# Fitting a minibinder to an aromatic patch on a UPAR/Ly6 domain

A tryptophan sits on one of the target's loops, offering a broad, flat ring to any side chain that can reach it. Other tryptophans, tyrosines and a phenylalanine share the site, along with a run of mostly greasy residues near the end of the chain. The target is a UPAR/Ly6 domain-containing protein from Endopterygota, and the sequence here may be just one domain of it.

Target sequence: MPNFTKWHFALLVITCVSFGHALECYVCTDQEGNQDKCLNTIKTCEQGQDSCLTDIRWGSRPYWTQGAKKQFYVSKRCATKKECERSQRNSMSDCTYIWYLDWQCFSCCQGDRCNYYVIVSII

The starting design was a helical minibinder of 63 residues: DEERAIRRIRRLLNRTERLIEQGRKDEARRALMRAQKLIYKYKANPKVHPLAQRALDFMPELA

Every structure and binding outcome below was predicted by computer, and none was measured. Each trial made one or more substitutions in the incumbent, the best design up to that point, and was judged against it.

## 1. M59Y

The binder's Met59, on helix 3, lay among the target's Trp58, Phe72, Trp99 and Trp103. With M59Y in place, the target was predicted to be engaged better than by the starting design, and the variant became the incumbent.

The tyrosine kept those neighbours, added packing against the target's Tyr97 and made a hydrogen bond to that residue's backbone. Elsewhere, binder Met33 settled against target Trp99. A ring with a polar tip probably suits this spot because it can meet aromatic surfaces and a backbone group at once.

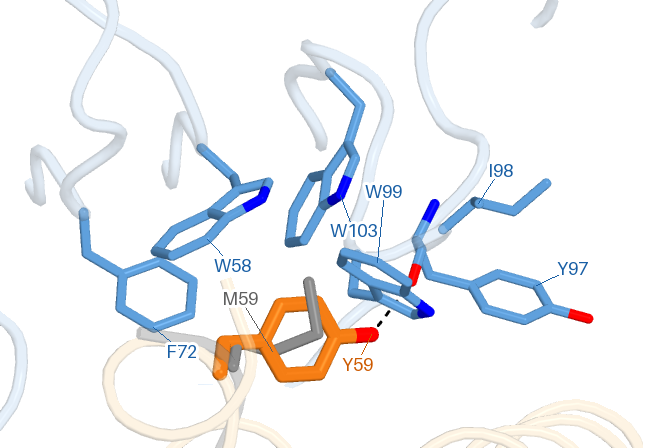
M59Y beside target Trp58, Phe72, Tyr97, Trp99 and Trp103, with the old side chain in gray, the new one in orange and the target's residues in blue. In every panel, a dashed line is a polar contact in that particular model; the discussion ignores those that don't recur across predictions.

## 2. P50E

Binder Pro50, early in helix 3, rested against the target's Tyr117. The computed call for P50E was that binding went down, so proline stayed.

Glutamate still touched Tyr117. Proline's compact, rigid ring may simply make a better partner for an aromatic face than a flexible, charged chain does.

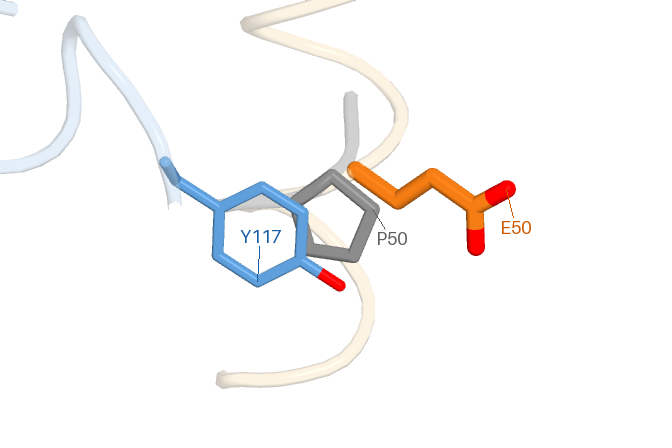
P50E next to target Tyr117.

## 3. Q36E

On helix 2, binder Gln36 leaned on the target's Tyr97. Once the binder acquired Q36E, the modelled complex was far less stable, and the substitution was dropped.

No reliable binding pose emerged, leaving no new contacts to inspect. Glutamate is nearly the same shape as glutamine, which points to chemistry: it brings a negative charge that is costly to bury, and it cannot donate a hydrogen bond as the amide can.

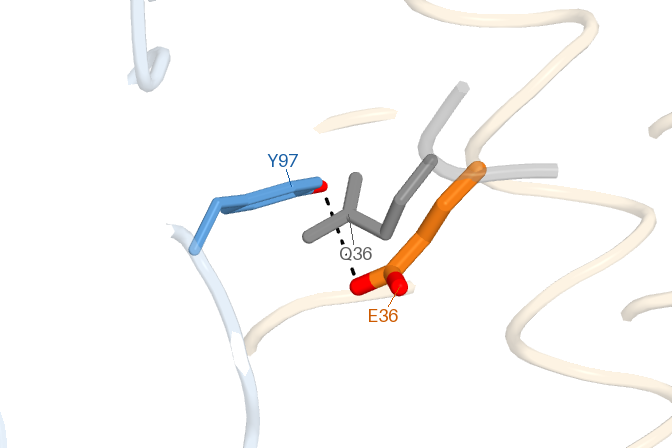
Q36E with target Tyr97.

## 4. M33L

Binder Met33, also on helix 2, packed against the target's Trp99. When the binder carried M33L, its predicted affinity fell, and methionine was kept.

Leucine still reached Trp99, while binder Gln53 traded its packing on target Val118 for a hydrogen bond to the backbone of target Asn34. The longer, unbranched methionine may mould itself to the tryptophan more easily, though the contacts do not settle this.

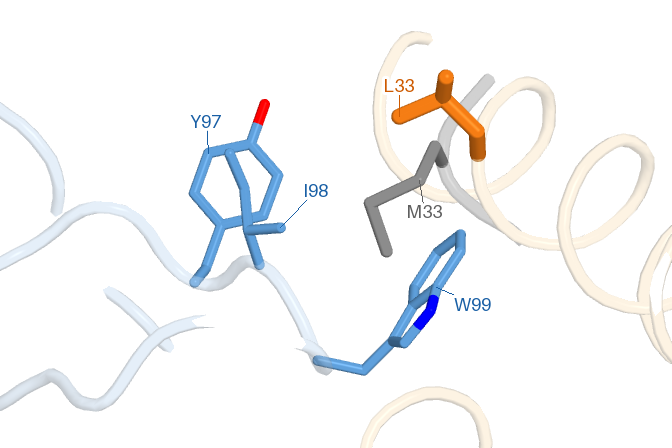
M33L near target Tyr97, Ile98 and Trp99.

## 5. K43S

Lys43, in the binder loop after helix 2, lay against the target's Ser121. Predicted binding went up with K43S, making this the new incumbent.

Serine only grazed the target's Val120, Ser121 and Ile122. Binder Gln53 made the same trade as in trial 4, where the outcome was the opposite, so the contacts offer little explanation. Perhaps a small residue is easier to accommodate beside the end of the target chain.

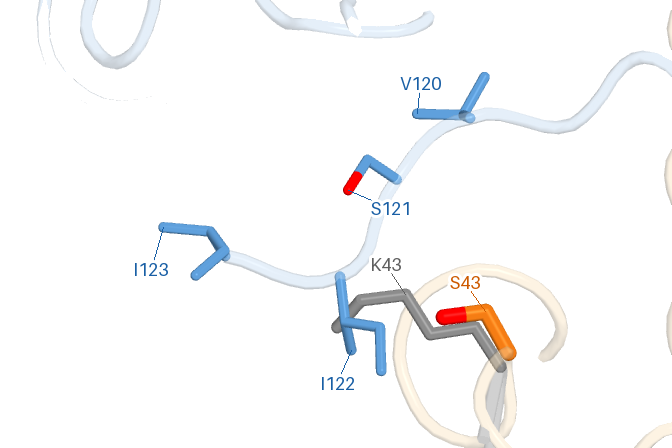
K43S alongside target Val120, Ser121, Ile122 and Ile123.

## 6. R30E

Binder Arg30, on helix 2, had no lasting contact with the target. The predicted interface with R30E was about as good as the incumbent's, and the substitution was not adopted.

Glutamate found no steady partner either. The position presumably lies far enough from the target that even reversing its charge matters little.

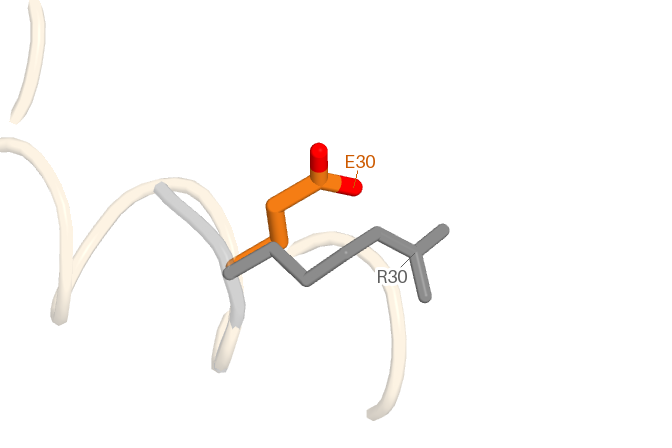
R30E, with no target residue close enough to be drawn.

## 7. Y59A

Binder Tyr59 touched the target's Trp58, Phe72, Tyr97, Trp99 and Trp103, and was hydrogen-bonded to the Tyr97 backbone. With Y59A in place, the modelled binder engaged the target far worse than the incumbent did. Tyrosine stayed.

The prediction no longer settled on a trustworthy pose. Alanine removes both ring and hydroxyl, probably leaving a hollow where the interface had been anchored.

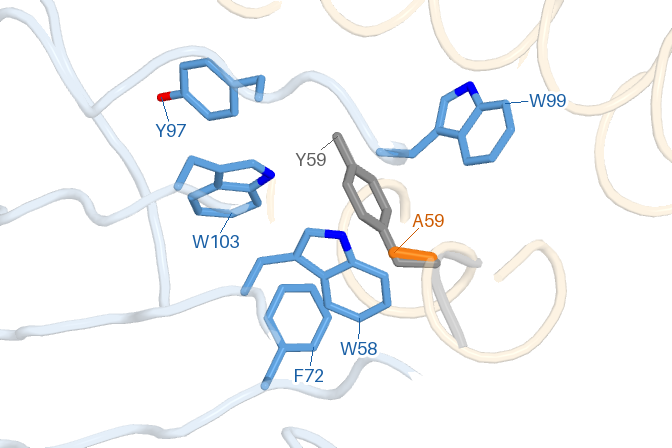
Y59A amid target Trp58, Phe72, Tyr97, Trp99 and Trp103.

## 8. Y59L

The same binder tyrosine, with its aromatic neighbours and backbone hydrogen bond, was next replaced by leucine. For Y59L, the call was a steep drop in predicted binding, and the incumbent stood.

Leucine reached the target's Trp58 and Phe72 but lost Tyr97, Trp99, Trp103 and the hydrogen bond. Being hydrophobic was evidently not enough, and leucine seems too short to span the cluster.

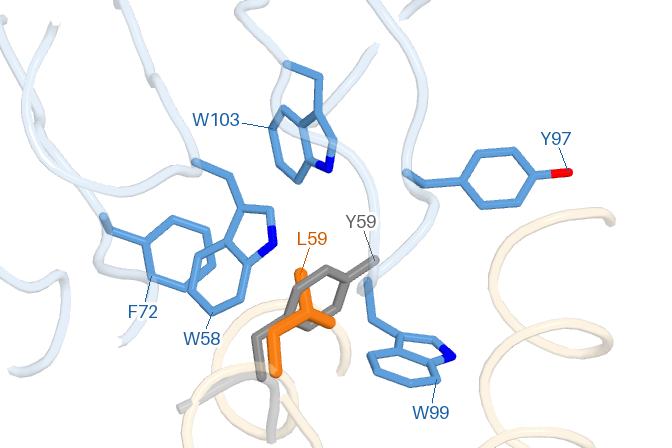
Y59L with target Trp58, Phe72, Tyr97, Trp99 and Trp103.

## 9. R29Y

Binder Arg29, on helix 2, lay against the target's Trp99. Given R29Y, the complex was expected to be much less stable, so arginine remained.

Tyrosine also packed on Trp99 and nothing else shifted, so the contacts do not account for the loss. One possibility is that arginine's positive charge interacts favorably with the electron-rich tryptophan ring, a cation–π pairing that tyrosine cannot offer.

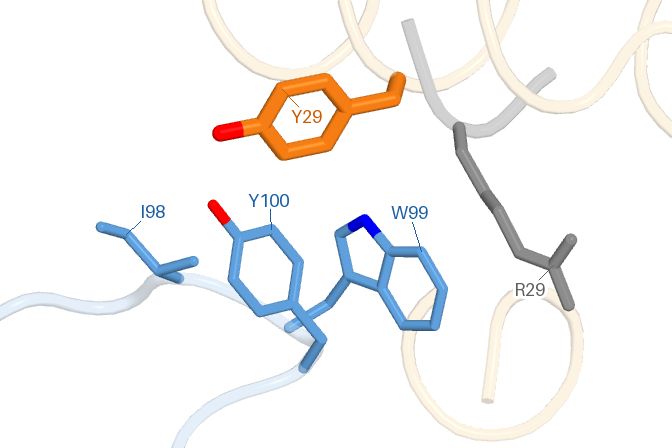
R29Y near target Ile98, Trp99 and Tyr100.

## 10. Y59F

This substitution removed only the hydroxyl from binder Tyr59, which sat in the target's aromatic cluster and bonded to the Tyr97 backbone. With the binder carrying Y59F, computed affinity fell sharply, and tyrosine was again retained.

Phenylalanine kept every packing partner but could not make the hydrogen bond. That suggests the bond supplied much of tyrosine's advantage. Since methionine, alanine and leucine had also fared worse, the position appears to need reach and a polar tip together.

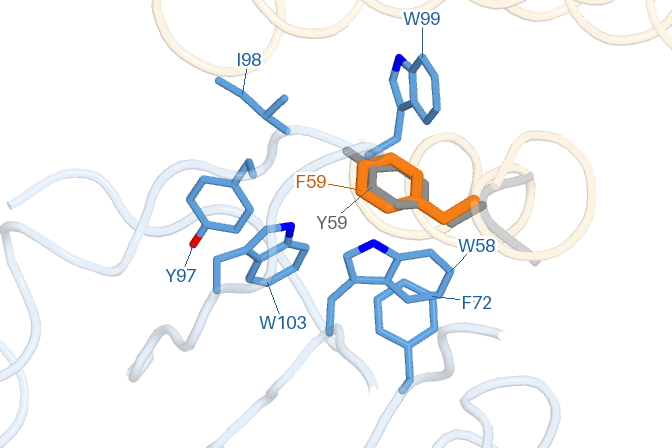
Y59F surrounded by target Trp58, Phe72, Tyr97, Ile98, Trp99 and Trp103.

## 11. K37R

The binder's Lys37, on helix 2, only brushed the target's Tyr97. Predicted binding stayed roughly put with K37R, and the incumbent was unchanged.

Arginine made the same glancing contact. Exchanging one long, positive side chain for another at the rim of the interface probably changed little that the target could feel.

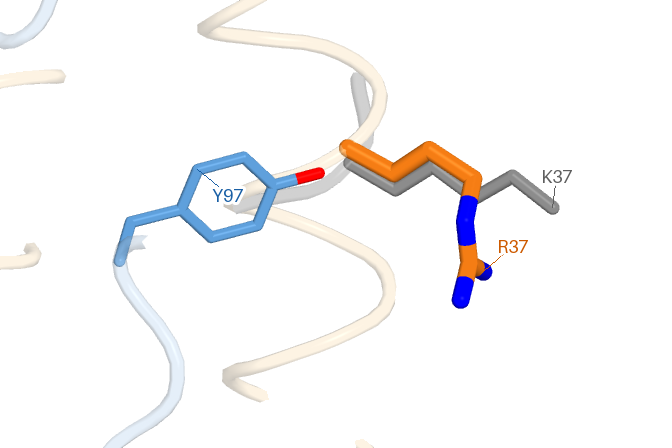
K37R beside target Tyr97.

## 12. E3H, K37R and Q53N

Binder Glu3, on helix 1, had no steady target contact, and binder Lys37 skimmed target Tyr97. Binder Gln53, on helix 3, packed against the target's own Lys37 and Tyr117 and hydrogen-bonded to the backbones of target Asn34 and Val118. With E3H, K37R and Q53N together, the predicted interface was better than the incumbent's, and all three were carried forward.

In the binder, His3 made no steady contact and Arg37 remained marginal. Asn53 kept the packing and the Val118 bond, gave up the Asn34 bond, and used its own backbone to hydrogen-bond to target Lys37. That lysine also formed a salt bridge with binder Asp57.

The shorter amide may have let the lysine settle against helix 3. K37R alone had been neutral, but neither Q53N nor E3H was tested alone, so the gain belongs to the set.

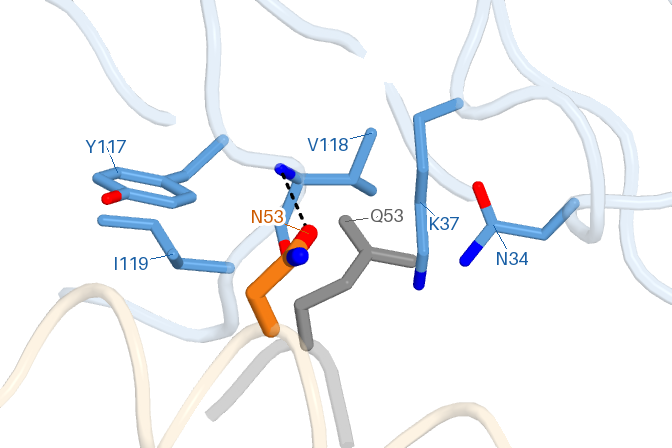
Q53N with target Asn34, Lys37, Tyr117, Val118 and Ile119.

## 13. H49K, P50R and A63V

On helix 3, binder His49 touched the target's Tyr117 and Ile119, and Pro50 touched Tyr117. Ala63, the binder's last residue, met target Trp58. With H49K, P50R and A63V in place, predicted engagement was worse than the incumbent's, and none was kept.

Lys49 held only Ile119, while Arg50 stayed on Tyr117. Val63 extended its reach to the target's Lys69, Lys70 and Trp99, but binder Met33 lost target Ile98 and Trp99. Gains at the binder's tip may have been outweighed by these losses, though no single substitution can be blamed.

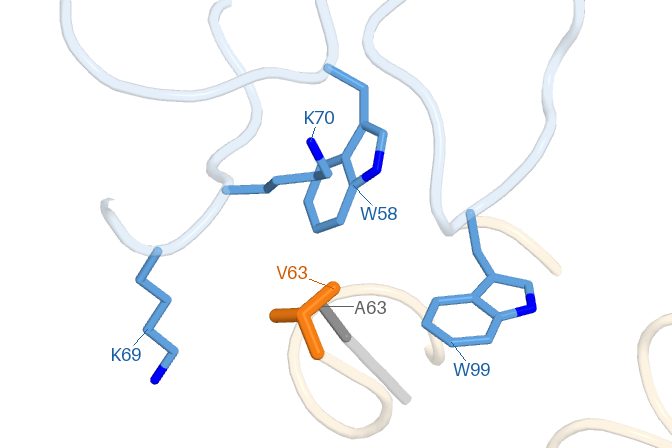
A63V near target Trp58, Lys69, Lys70 and Trp99.

## 14. M33D, Y40F and Y59F

Binder Met33 now packed on the target's Tyr97, Ile98 and Trp99, and binder Tyr40, on helix 2, on Tyr97, Val120 and Ile122. Binder Tyr59 held its usual place in the aromatic cluster. The computed verdict on M33D, Y40F and Y59F was that binding went down, and the set was discarded.

Asp33 exchanged methionine's packing for a hydrogen bond to Trp99, Phe40 lost Val120, and Phe59 again lacked the bond to the Tyr97 backbone. That missing bond plausibly contributed. The decline was milder than for Y59F alone, but the incumbent had changed too, so the effects cannot be separated.

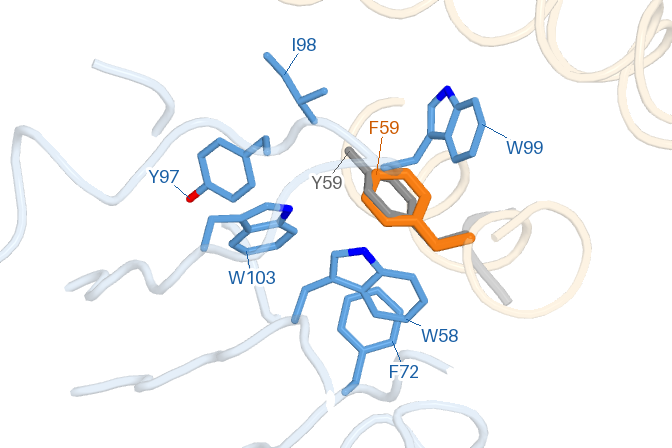
Y59F among target Trp58, Phe72, Tyr97, Ile98, Trp99 and Trp103.

## 15. P50R

Binder Pro50, resting on target Tyr117, was changed to arginine, this time on its own. Once the binder had P50R, the predicted complex was far less stable, and proline stayed.

Arginine packed on Tyr117 and even hydrogen-bonded to it. Yet binder Met33 lost target Ile98 and Trp99, as in trial 13, and binder Tyr40 lost target Tyr97. Since both charges had now fared poorly here, proline's value may lie in its small size and in holding helix 3 in shape.

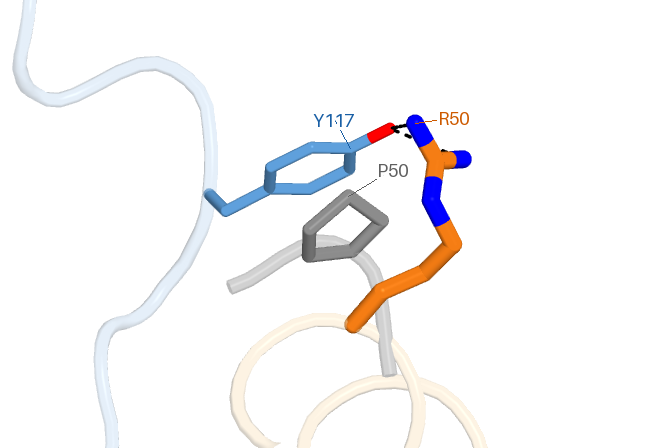
P50R against target Tyr117.

## 16. R29Q, M33R and D57N

Binder Arg29 lay on target Trp99, binder Met33 covered target Tyr97, Ile98 and Trp99, and binder Asp57 paired with target Lys37. When the binder carried R29Q, M33R and D57N, its expected affinity plunged, and the incumbent stood.

Gln29 still touched Trp99, but Arg33 abandoned methionine's partners and merely grazed target Tyr100. Asn57 bonded to target Asn34 in place of the salt bridge, and binder Asn53 lost its backbone bond to target Lys37. Weakening a hydrophobic patch and a charge pair together probably explains the drop, in unknown shares.

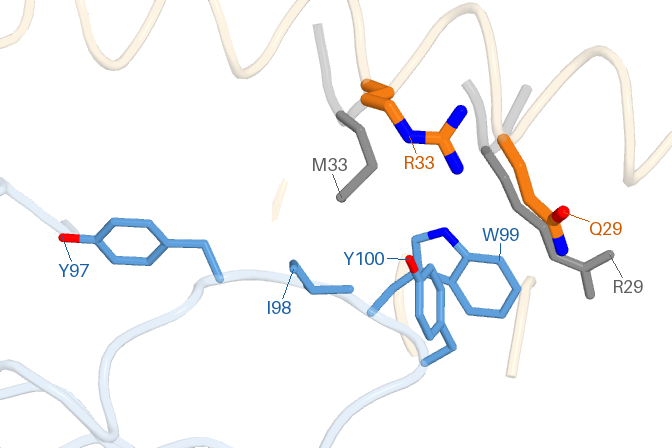
M33R and R29Q beside target Tyr97, Ile98, Trp99 and Tyr100.

## 17. P50E, D57N and L62I

On helix 3, binder Pro50 met target Tyr117, Asp57 formed the salt bridge with target Lys37, and Leu62 had only slight contact with target Trp99. Modelled binding went down with P50E, D57N and L62I, and these were not kept.

Glu50 remained on Tyr117, and Ile62 packed more fully on Trp99. As in trial 16, binder Asn57 and Asn53 bonded to target Asn34, and their bonds to target Lys37 disappeared. P50E had already fared worse alone, so the loss cannot be pinned on the salt bridge.

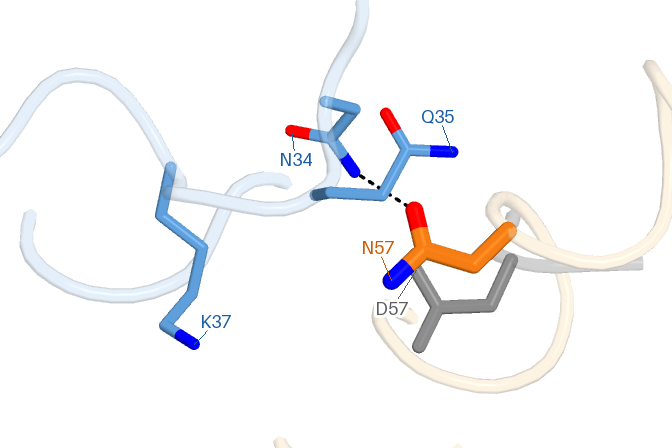
D57N with target Asn34, Gln35 and Lys37.

## The resulting design

The best design overall came from trial 12 and carried E3H, K37R, K43S, Q53N and M59Y. It was predicted to bind far better than the starting design, with a confidently modelled interface.

Final sequence: DEHRAIRRIRRLLNRTERLIEQGRKDEARRALMRAQRLIYKYSANPKVHPLANRALDFYPELA

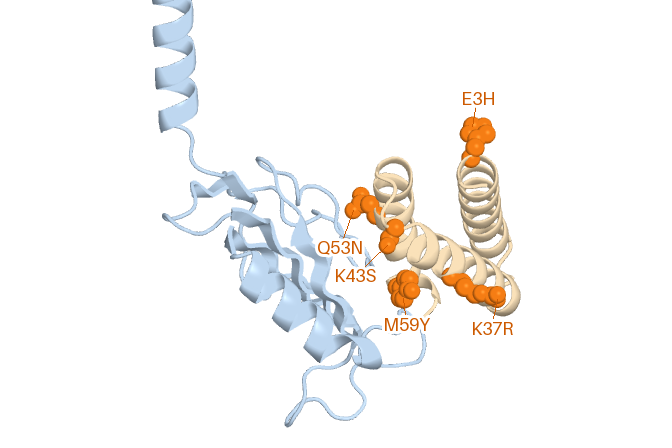
The whole final complex, with the target in pale blue, the binder in pale orange and the side chains that differ from the start as orange spheres.

## What this target wants

Above all, the predictions favor tyrosine at binder position 59, filling the space among target Trp58, Phe72, Tyr97, Trp99 and Trp103 and bonding to the Tyr97 backbone. Smaller side chains and even phenylalanine fell well short.

On binder helix 2, they favor arginine at 29 and flexible methionine at 33 against target Trp99, and neutral glutamine at 36 against target Tyr97. On helix 3, they favor proline at 50 against target Tyr117. Asparagine at 53 and aspartate at 57 appear to suit target Lys37, though neither was tested in isolation. Binder Tyr40, His49 and Leu56 add packing along the target's last residues, with their individual worth unresolved.

At the edges, serine was preferred to lysine at binder position 43, while 30 and 37 tolerated the substitutions tried. The changes to avoid, by these predictions, are a negative charge at 36, a charged residue at 50, tyrosine at 29, leucine at 33 and any loss of the hydroxyl at 59.